# Tuning a nanobody against a helical face of stage V sporulation protein S

The nanobody covers a mostly helical surface of stage V sporulation protein S from Clostridia, where glycines and hydrophobic side chains lie between an arginine and a run of acidic residues. Every verdict on binding comes from a computed assessment of a predicted structure, with nothing measured.

Target sequence: MLLKVSSKTEPKKLAGAILGAMRENGGSVELQAIGAGAVNQAVKAVAVAHRIMDEDDGRKIKVIPGFADVELRDRQVTAVKFTVFAS

Starting nanobody: DVQLVESGGGLVQPGGSLRLSCAASGFTSSINKMSWFRQAPGKEREFIGAIFVSSGITYYAVSEKGRFTISRDNSKNTLYLQMNSLRPEDTAVYYCAARLKSKSYSSSGSYDYWGQGTLVTVSS

Predicted structure:
Amino acid sequence: MLLKVSSKTEPKKLAGAILGAMRENGGSVELQAIGAGAVNQAVKAVAVAHRIMDEDDGRKIKVIPGFADVELRDRQVTAVKFTVFAS
Amino acid sequence: DVQLVESGGGLVQPGGSLRLSCAASGFTSSINKMSWFRQAPGKEREFIGAIFVSSGITYYAVSEKGRFTISRDNSKNTLYLQMNSLRPEDTAVYYCAARLKSKSYSSSGSYDYWGQGTLVTVSS
């Protein structure tokens, strides 16, 4: 499951979406962020989700960062992709 | 011990709205997470969504595309489920569940206490 992140994304709301998606998708979710502001909100949301999961069931959230080329309107841009999973 | 009592179920027409309540009593200070589930006749119990008590962070089943909203009144120890745009497929018994804080976690999907449920019927 892919969640698109923007610079206006609220970290607490995205953290809830991360937790929900991980519950239903075998414990993993992908975040897509274009630009520094979106990356900041994605990392903050992962930090919030990690604190909650650690407190709830002791599992740790881990992240594999990467890049993806995505089409935005009629041009290609590079996004940062985060593969977020629990173990 | 924690006791959970759901209320607010009933008959509602398609397209209508309904708000369910779940009153928690007893040793409620140890509750970490509260959730709503539902079970239609002949089907498995279905997760709707949850709220973490201390942070107020909510999350929902992916299939719940914004028609349902979970909230909690900490002063009343009451969990709410606001259901909008109801459909006949939403007919089910709705259950409240609570998970206590634990030092040793084996599953985030398990709950320590359950209510007896409240029936919601969506029919014209």
């Amino acid at each position: 499951m892919l969640l698109k992140v923007s610079s206006k994304t609220e970290p607490k709301k995205l953290a809830g979406a991360i937790l929900g998606a991980m519950r239903e998708n075998g414990g993993s979710v992908e975040l897509q962020a274009i630009g520094a502001g979106a990356v900041n909100q994605a990392v903050k949301a992962v930090a919030v989700a990690h604190r909650i999961m650690d407190e709830d069931d002791g599992r740790k959230i881990k992240v594999i960062p990467g890049f993806a080329d995505v089409e935005l309107r009629d041009r290609q841009v590079t996004a940062v992709k985060f593969t977020v999973f629990a173990s | 011990d924690v006791q959970l009592v759901e209320s607010g179920g009933g008959l509602v027409q398609p397209g209508g709205s309904l708000r369910l309540s779940c009153a928690a009593s007893g040793f409620t200070s140890s509750i970490n997470k509260m959730s709503w589930f539902r079970q239609a006749p002949g089907k498995e119990r279905e997760f709707i969504g949850a709220i973490f008590v201390s942070s107020g962070i909510t999350y929902y089943a992916v299939s719940e595309k914004g028609r349902f909203t979970i909230s909690r009144d900490n002063s009343k120890n009451t969990l709410y489920l606001q259901m909008n745009s109801l459909r006949p497929e939403d007919t089910a018994v709705y259950y409240c569940a609570a998970r206590l804080k634990s030092k040793s976690y084996s599953s985030s999907g398990s709950y320590d206490y359950w209510g007896q449920g409240t029936l919601v019927t969506v029919s014209s």

Initially, binder Phe52 and Ile57 in CDR2 rest on target Ile52, and binder Tyr59 covers target Gly16, Leu19 and Gly20. Binder Asn32, Lys33 and Arg99 converge on target Asp56, while framework Phe47 and Val62 meet target Arg23 and Glu24, respectively. Each trial alters the best nanobody so far, called the parent.

## CDR2 and CDR3 at the charged edges

Trial 1 changes serine 55 to glutamine and glycine 109 to aspartate. The serine grazes target Lys12 and Ile52, and the glycine, in CDR3, has no stable partner. The pair is predicted to boost binding and becomes the parent. Gln55 lies against target Ile52 and hydrogen-bonds to target Glu55, while Asp109 forms a salt bridge with target Arg23. Either could explain the gain.

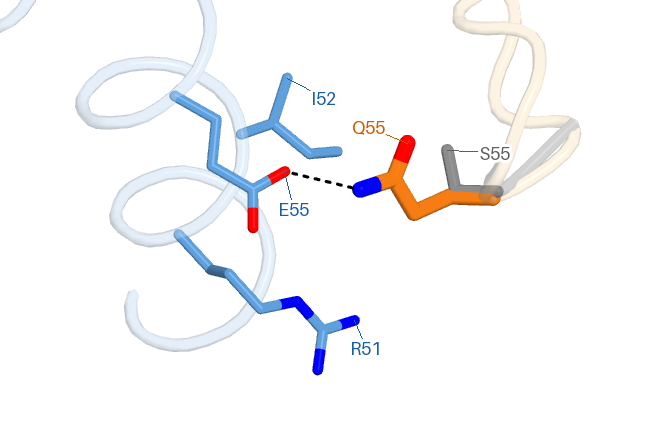
Serine 55 to glutamine, with the old side chain gray, the new one orange, and target Arg51, Ile52 and Glu55 blue. These views use one predicted model apiece and draw its polar contacts as dashes; only those that persist from model to model count as bonds in the text.

Trial 2 changes phenylalanine 52 to tyrosine and isoleucine 57 to glutamine. Besides target Ile52, the old residues touch target Asp56 and Lys12, respectively. The result is predicted to be neutral, so the parent stays. Tyr52 hydrogen-bonds to target Asp57 and Gln57 to the backbone of target Lys12, but binder Lys33 and Arg99 lose their bridges to target Asp56, perhaps cancelling the benefit.

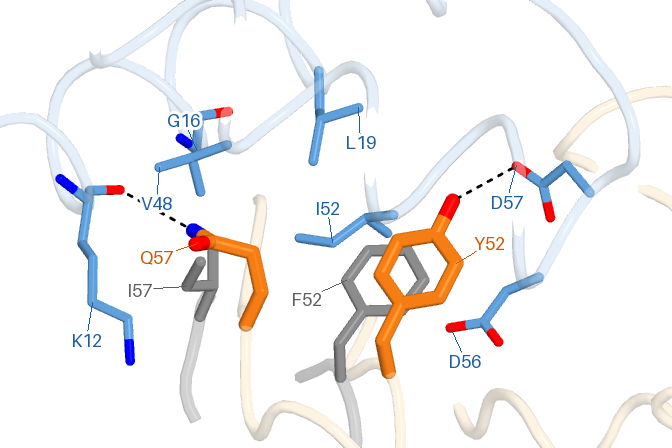
Phenylalanine 52 to tyrosine and isoleucine 57 to glutamine, with target Lys12, Ile52 and Asp57.

Trial 3 changes tyrosine 105 to phenylalanine, where CDR3 brushes target Asp56, and aspartate 109 to tyrosine, at the bridge to target Arg23. The design ranks worse. Phe105 reaches target Arg59, but Tyr109 finds no lasting contact, making the lost charge pair a likely cause.

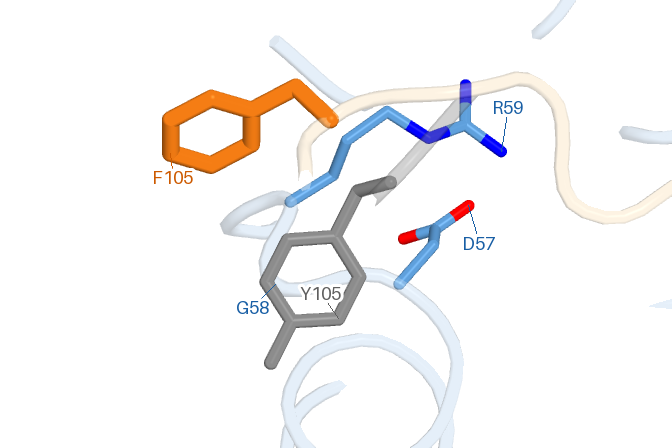
Tyrosine 105 to phenylalanine near target Asp57 and Arg59, with the old binder overlaid on the new pose.

Trial 4 changes glutamine 55 to alanine and lysine 103 to arginine. The glutamine meets target Ile52 and Glu55, while the CDR3 lysine has no steady partner. Predicted binding is essentially unchanged. Ala55 hardly reaches the target and Arg103 stays free, suggesting that Asp109 matters more than Gln55.

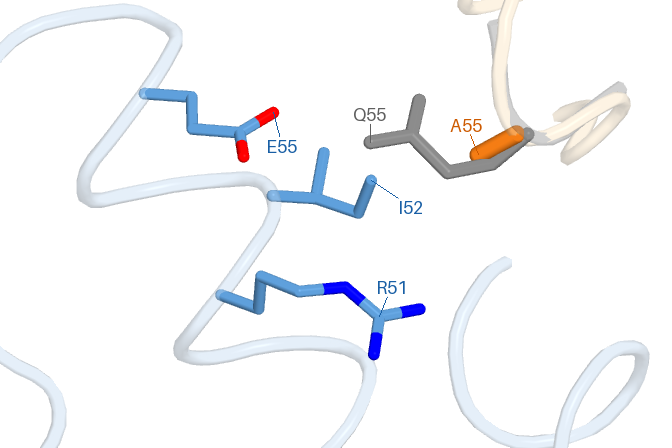
Glutamine 55 to alanine, with target Ile52 and Glu55.

Trial 5 changes phenylalanine 52 to valine and tyrosine 105 to arginine. The first ring covers target Ile52 and Asp56, and the second skims that aspartate. The ranking holds about level. Val52 keeps contact with target Ile52 and Arg105 remains peripheral, so neither ring appears essential.

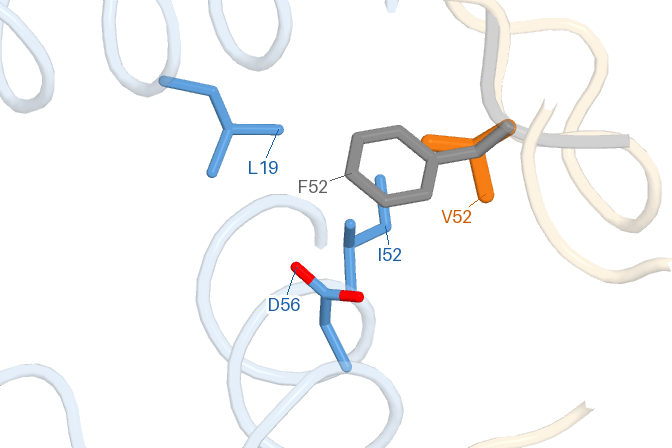
Phenylalanine 52 to valine, with target Leu19, Ile52 and Asp56.

## CDR1 and the CDR3 contact with target Arg23

Trial 6 changes lysine 33 to asparagine, tyrosine 105 to aspartate and aspartate 109 to glutamate. Lys33 bridges to target Asp56, which Tyr105 grazes, and Asp109 pairs with target Arg23. The modelled interface deteriorates sharply, leaving no reliable pose. Removing a positive charge and adding a negative one near an acidic surface is a plausible cause.

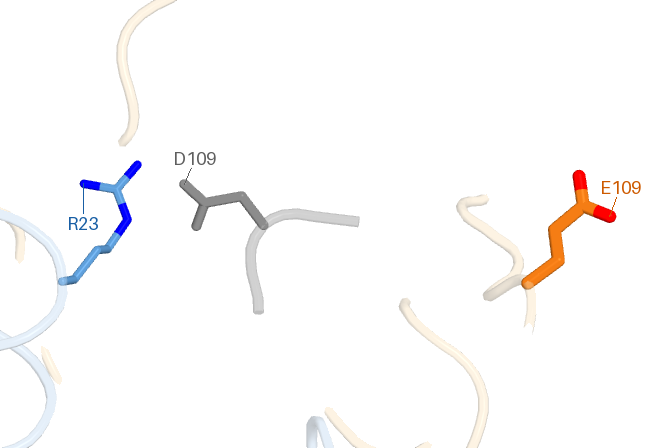
Aspartate 109 to glutamate near target Arg23, with the variant overlaid on the earlier pose.

Trial 7 changes asparagine 32 to serine, serine 108 to threonine and aspartate 109 to glutamate. The first two lightly touch the acidic patch, and the third pairs with target Arg23. Together they are predicted to diminish binding. Yet Ser32 hydrogen-bonds to target Asp56, Thr108 meets target Asp57 and Glu109 keeps the bridge, so the contacts do not explain the decline.

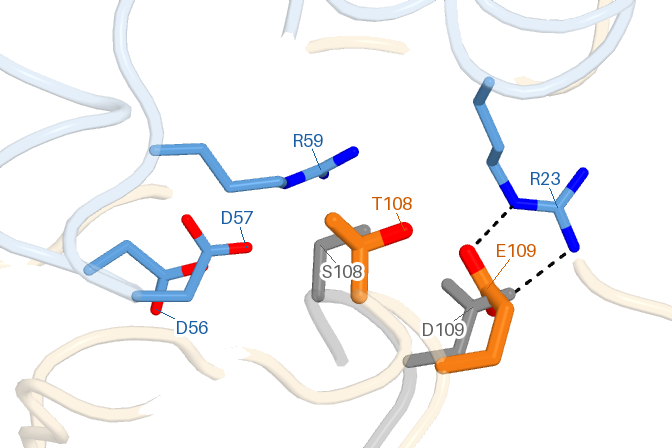
Serine 108 to threonine and aspartate 109 to glutamate, with target Arg23 and Asp57.

## CDR2 over the hydrophobic patch

Trial 8 changes phenylalanine 52 to valine, over target Ile52 and Asp56, and tyrosine 59 to threonine, over target Gly16, Leu19 and Gly20. This combination ranks worse. Thr59 no longer reaches target Gly20. Since Val52 is tolerated in trial 5, suspicion falls on the threonine: glycines leave a flat helix surface that a ring covers well.

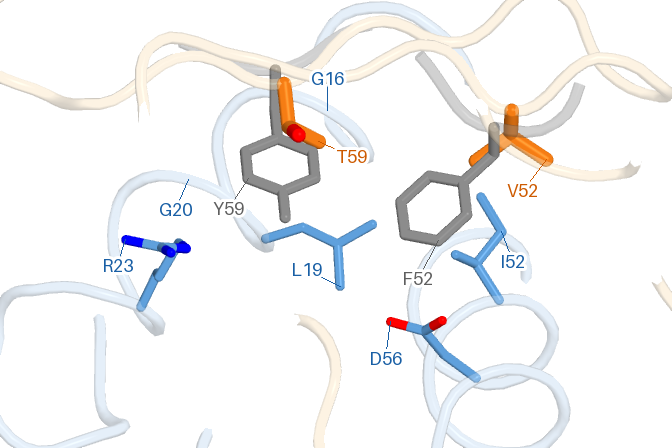
Tyrosine 59 to threonine and phenylalanine 52 to valine, with target Gly16, Leu19, Gly20 and Ile52.

Trial 9 changes glutamine 55 to leucine, serine 107 to valine and serine 108 to threonine. The glutamine contacts target Ile52 and Glu55, while the serines touch little or nothing. The set is predicted to be deleterious. Leu55 meets target Arg51 and Ile52, Thr108 meets target Asp57 and Arg59, and Val107 is free. The cause is unclear, since Ala55 loses the same hydrogen bond harmlessly.

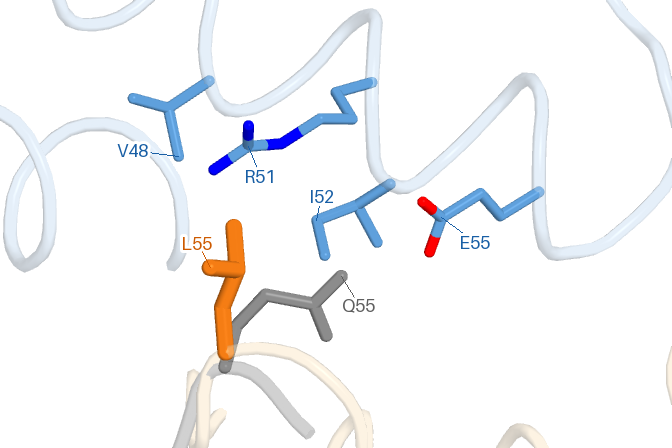
Glutamine 55 to leucine, with target Arg51, Ile52 and Glu55.

Trial 10 changes phenylalanine 52 to leucine, isoleucine 57 to aspartate and serine 107 to arginine. The first two share target Ile52, and the serine is unengaged. The modelled interface deteriorates. The new aspartate bridges to target Arg51 but also lies near target Glu55, where repulsion may outweigh that gain.

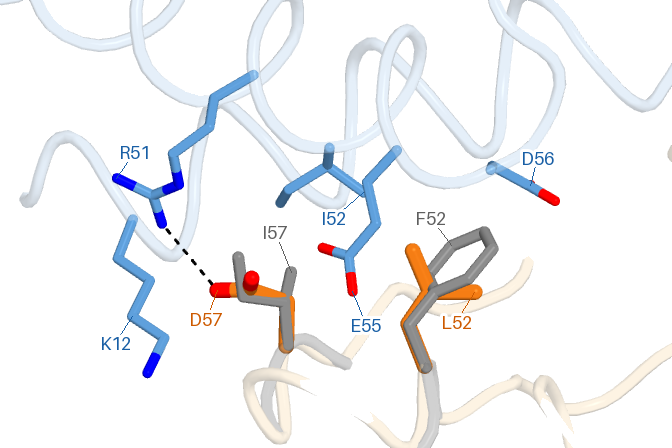
Isoleucine 57 to aspartate and phenylalanine 52 to leucine near target Arg51, Ile52 and Glu55, with the old binder overlaid on the new pose.

Trial 11 changes phenylalanine 52 to leucine and threonine 58 to aspartate. The ring contacts target Ile52 and Asp56, and the threonine skims target Gly16. Predicted binding diminishes. Leu52 touches only target Ile52, which binder Ile57 now leaves, so looser packing may be responsible.

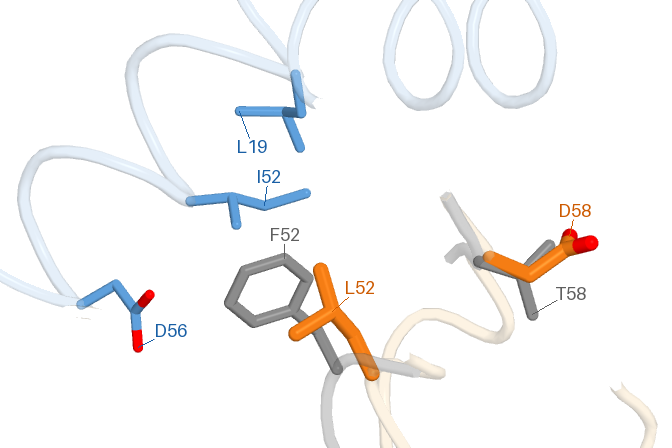
Phenylalanine 52 to leucine and threonine 58 to aspartate, with target Ile52 and Asp56.

Trial 12 revisits those contacts with phenylalanine 52 to leucine and threonine 58 to asparagine, adding tyrosine 105 to arginine beside target Asp56. It ranks worse. Leu52 and Arg99 lose packing against target Asp56, as does Gln55 against target Ile52. All the Leu52 designs decline, but none isolates that change.

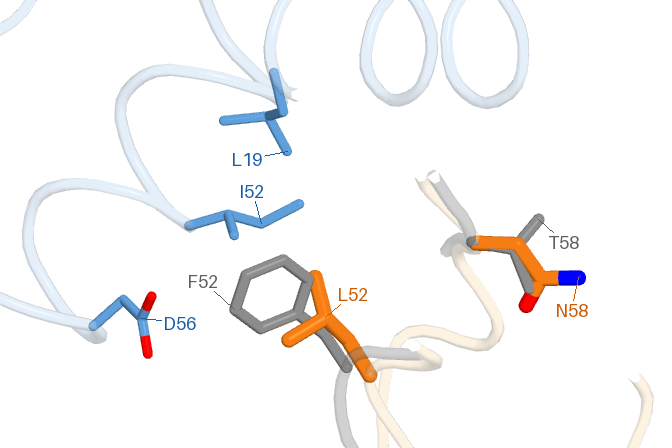
Phenylalanine 52 to leucine and threonine 58 to asparagine, with target Ile52 and Asp56.

## The loops around the acidic patch

Trial 13 changes arginine 99 to asparagine and tyrosine 105 to asparagine. Arg99 holds target Asp56 by both side chain and backbone, whereas Tyr105 only brushes it. The changes are predicted to be deleterious. Both asparagines scarcely reach the target, suggesting that the arginine's length and charge matter.

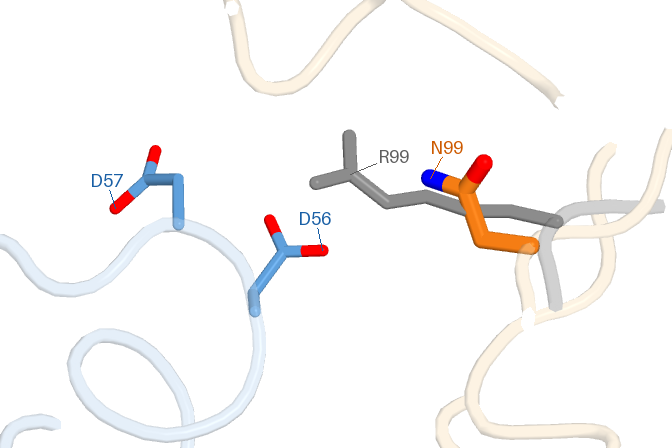
Arginine 99 to asparagine, with target Asp56 and Asp57.

Trial 14 changes lysine 33 to asparagine, serine 107 to tyrosine and aspartate 109 to isoleucine. The serine is free, while the others bridge to target Asp56 and Arg23, respectively. The design ranks far worse and cannot be placed with confidence. Removing two charge pairs at once is a likely reason.

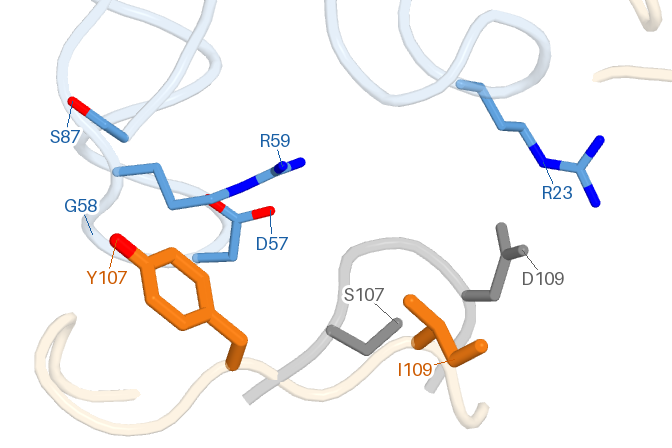
Serine 107 to tyrosine and aspartate 109 to isoleucine, overlaid on the earlier pose near target Arg23, Asp57 and Arg59.

Trial 15 changes glutamine 55 to phenylalanine, beside target Ile52 and Glu55, and the unengaged serine 107 to histidine. The predicted effect is neutral. His107 grazes target Asp57, and Phe55 spreads over target Arg51, Ile52 and Glu55. Binder position 55 seems fairly permissive.

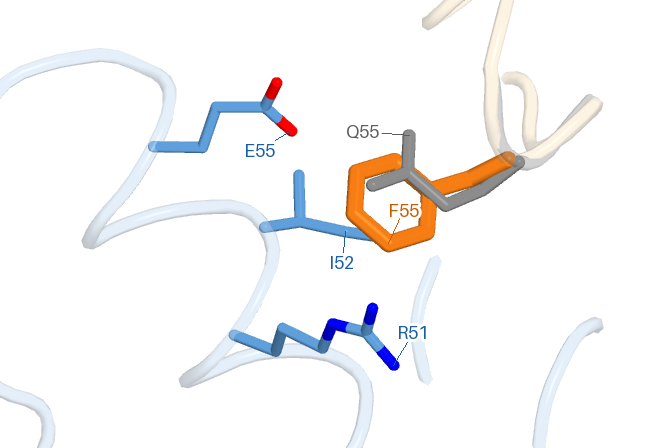
Glutamine 55 to phenylalanine, with target Arg51, Ile52 and Glu55.

Trial 16, still built on trial 1, changes phenylalanine 52 to tyrosine, serine 54 to lysine and isoleucine 57 to glutamine. The serine has no steady contact, and the others sit on target Ile52. The set is predicted to boost binding greatly and becomes the parent. Lys54 forms a salt bridge with target Glu55. As in trial 2, Tyr52 and Gln57 add hydrogen bonds, Lys33 loses its bridge, and Arg99 moves its own to target Asp57. Only Lys54 separates this design from that neutral one, so it earns the credit in this background, probably by giving another target acid a positive partner.

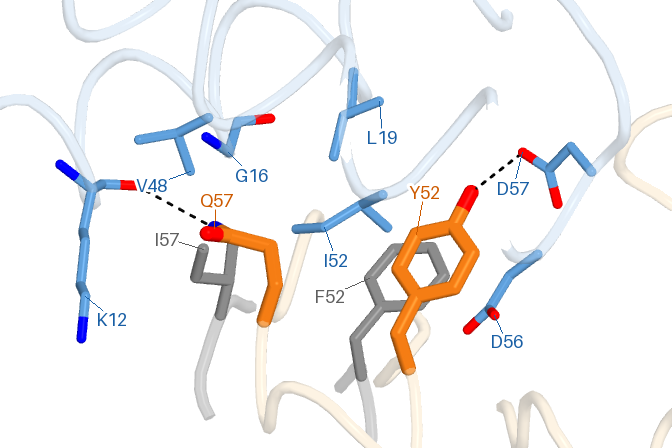
Phenylalanine 52 to tyrosine and isoleucine 57 to glutamine, with target Lys12, Ile52, Asp56 and Asp57.

Trial 17 changes asparagine 32 to histidine, glutamine 57 to serine and aspartate 109 to glutamate. The first two hydrogen-bond to the target backbone at Asp56 and Lys12, and the third pairs with target Arg23. The modelled interface deteriorates markedly. Ser57 keeps its hydrogen bond but leaves target Ile52, the pose shifts, and Tyr52 loses target Asp56 and Asp57. The bulkier His32, shorter Ser57 or longer Glu109 could each contribute.

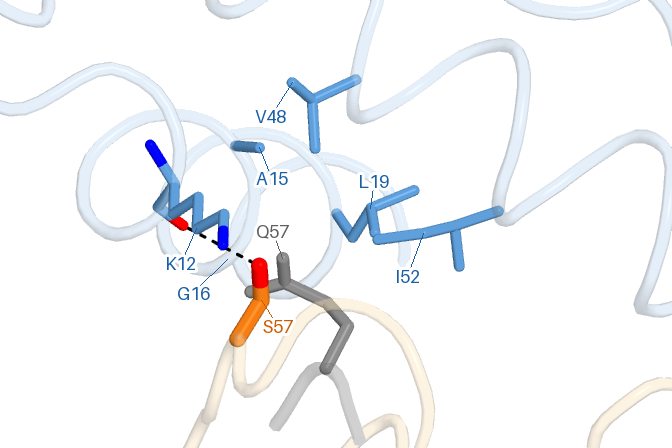
Glutamine 57 to serine, with target Lys12, Val48 and Ile52.

## The whole interface

The best design comes from trial 16 and ranks far better than the start, with a confidently predicted interface. It carries Gln55 and Asp109 from trial 1, plus Tyr52, Lys54 and Gln57.

Final nanobody: DVQLVESGGGLVQPGGSLRLSCAASGFTSSINKMSWFRQAPGKEREFIGAIYVKQGQTYYAVSEKGRFTISRDNSKNTLYLQMNSLRPEDTAVYYCAARLKSKSYSSSDSYDYWGQGTLVTVSS

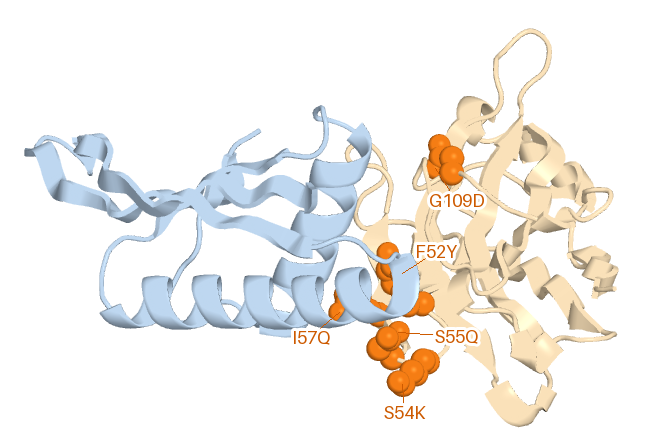
The final complex, with the target pale blue, the binder pale orange and side chains that differ from the start as orange spheres.

The predictions favor matched charges around a well-covered hydrophobic patch. On the binder, that means long positive side chains at 54 and 99 for target Glu55 and Asp57, and aspartate at 109 for target Arg23. Between them, they favor a ring at 59 over the target's glycines, with Tyr52 and Gln57 combining hydrogen bonds and packing on target Ile52, although that pair brings no gain without Lys54.

They disfavor added negative charge near the acidic patch and short side chains at binder positions 59 and 99. Designs with Leu52, Asn33, Thr108 or any tested replacement of Asp109, even glutamate, also rank worse, though always alongside other changes.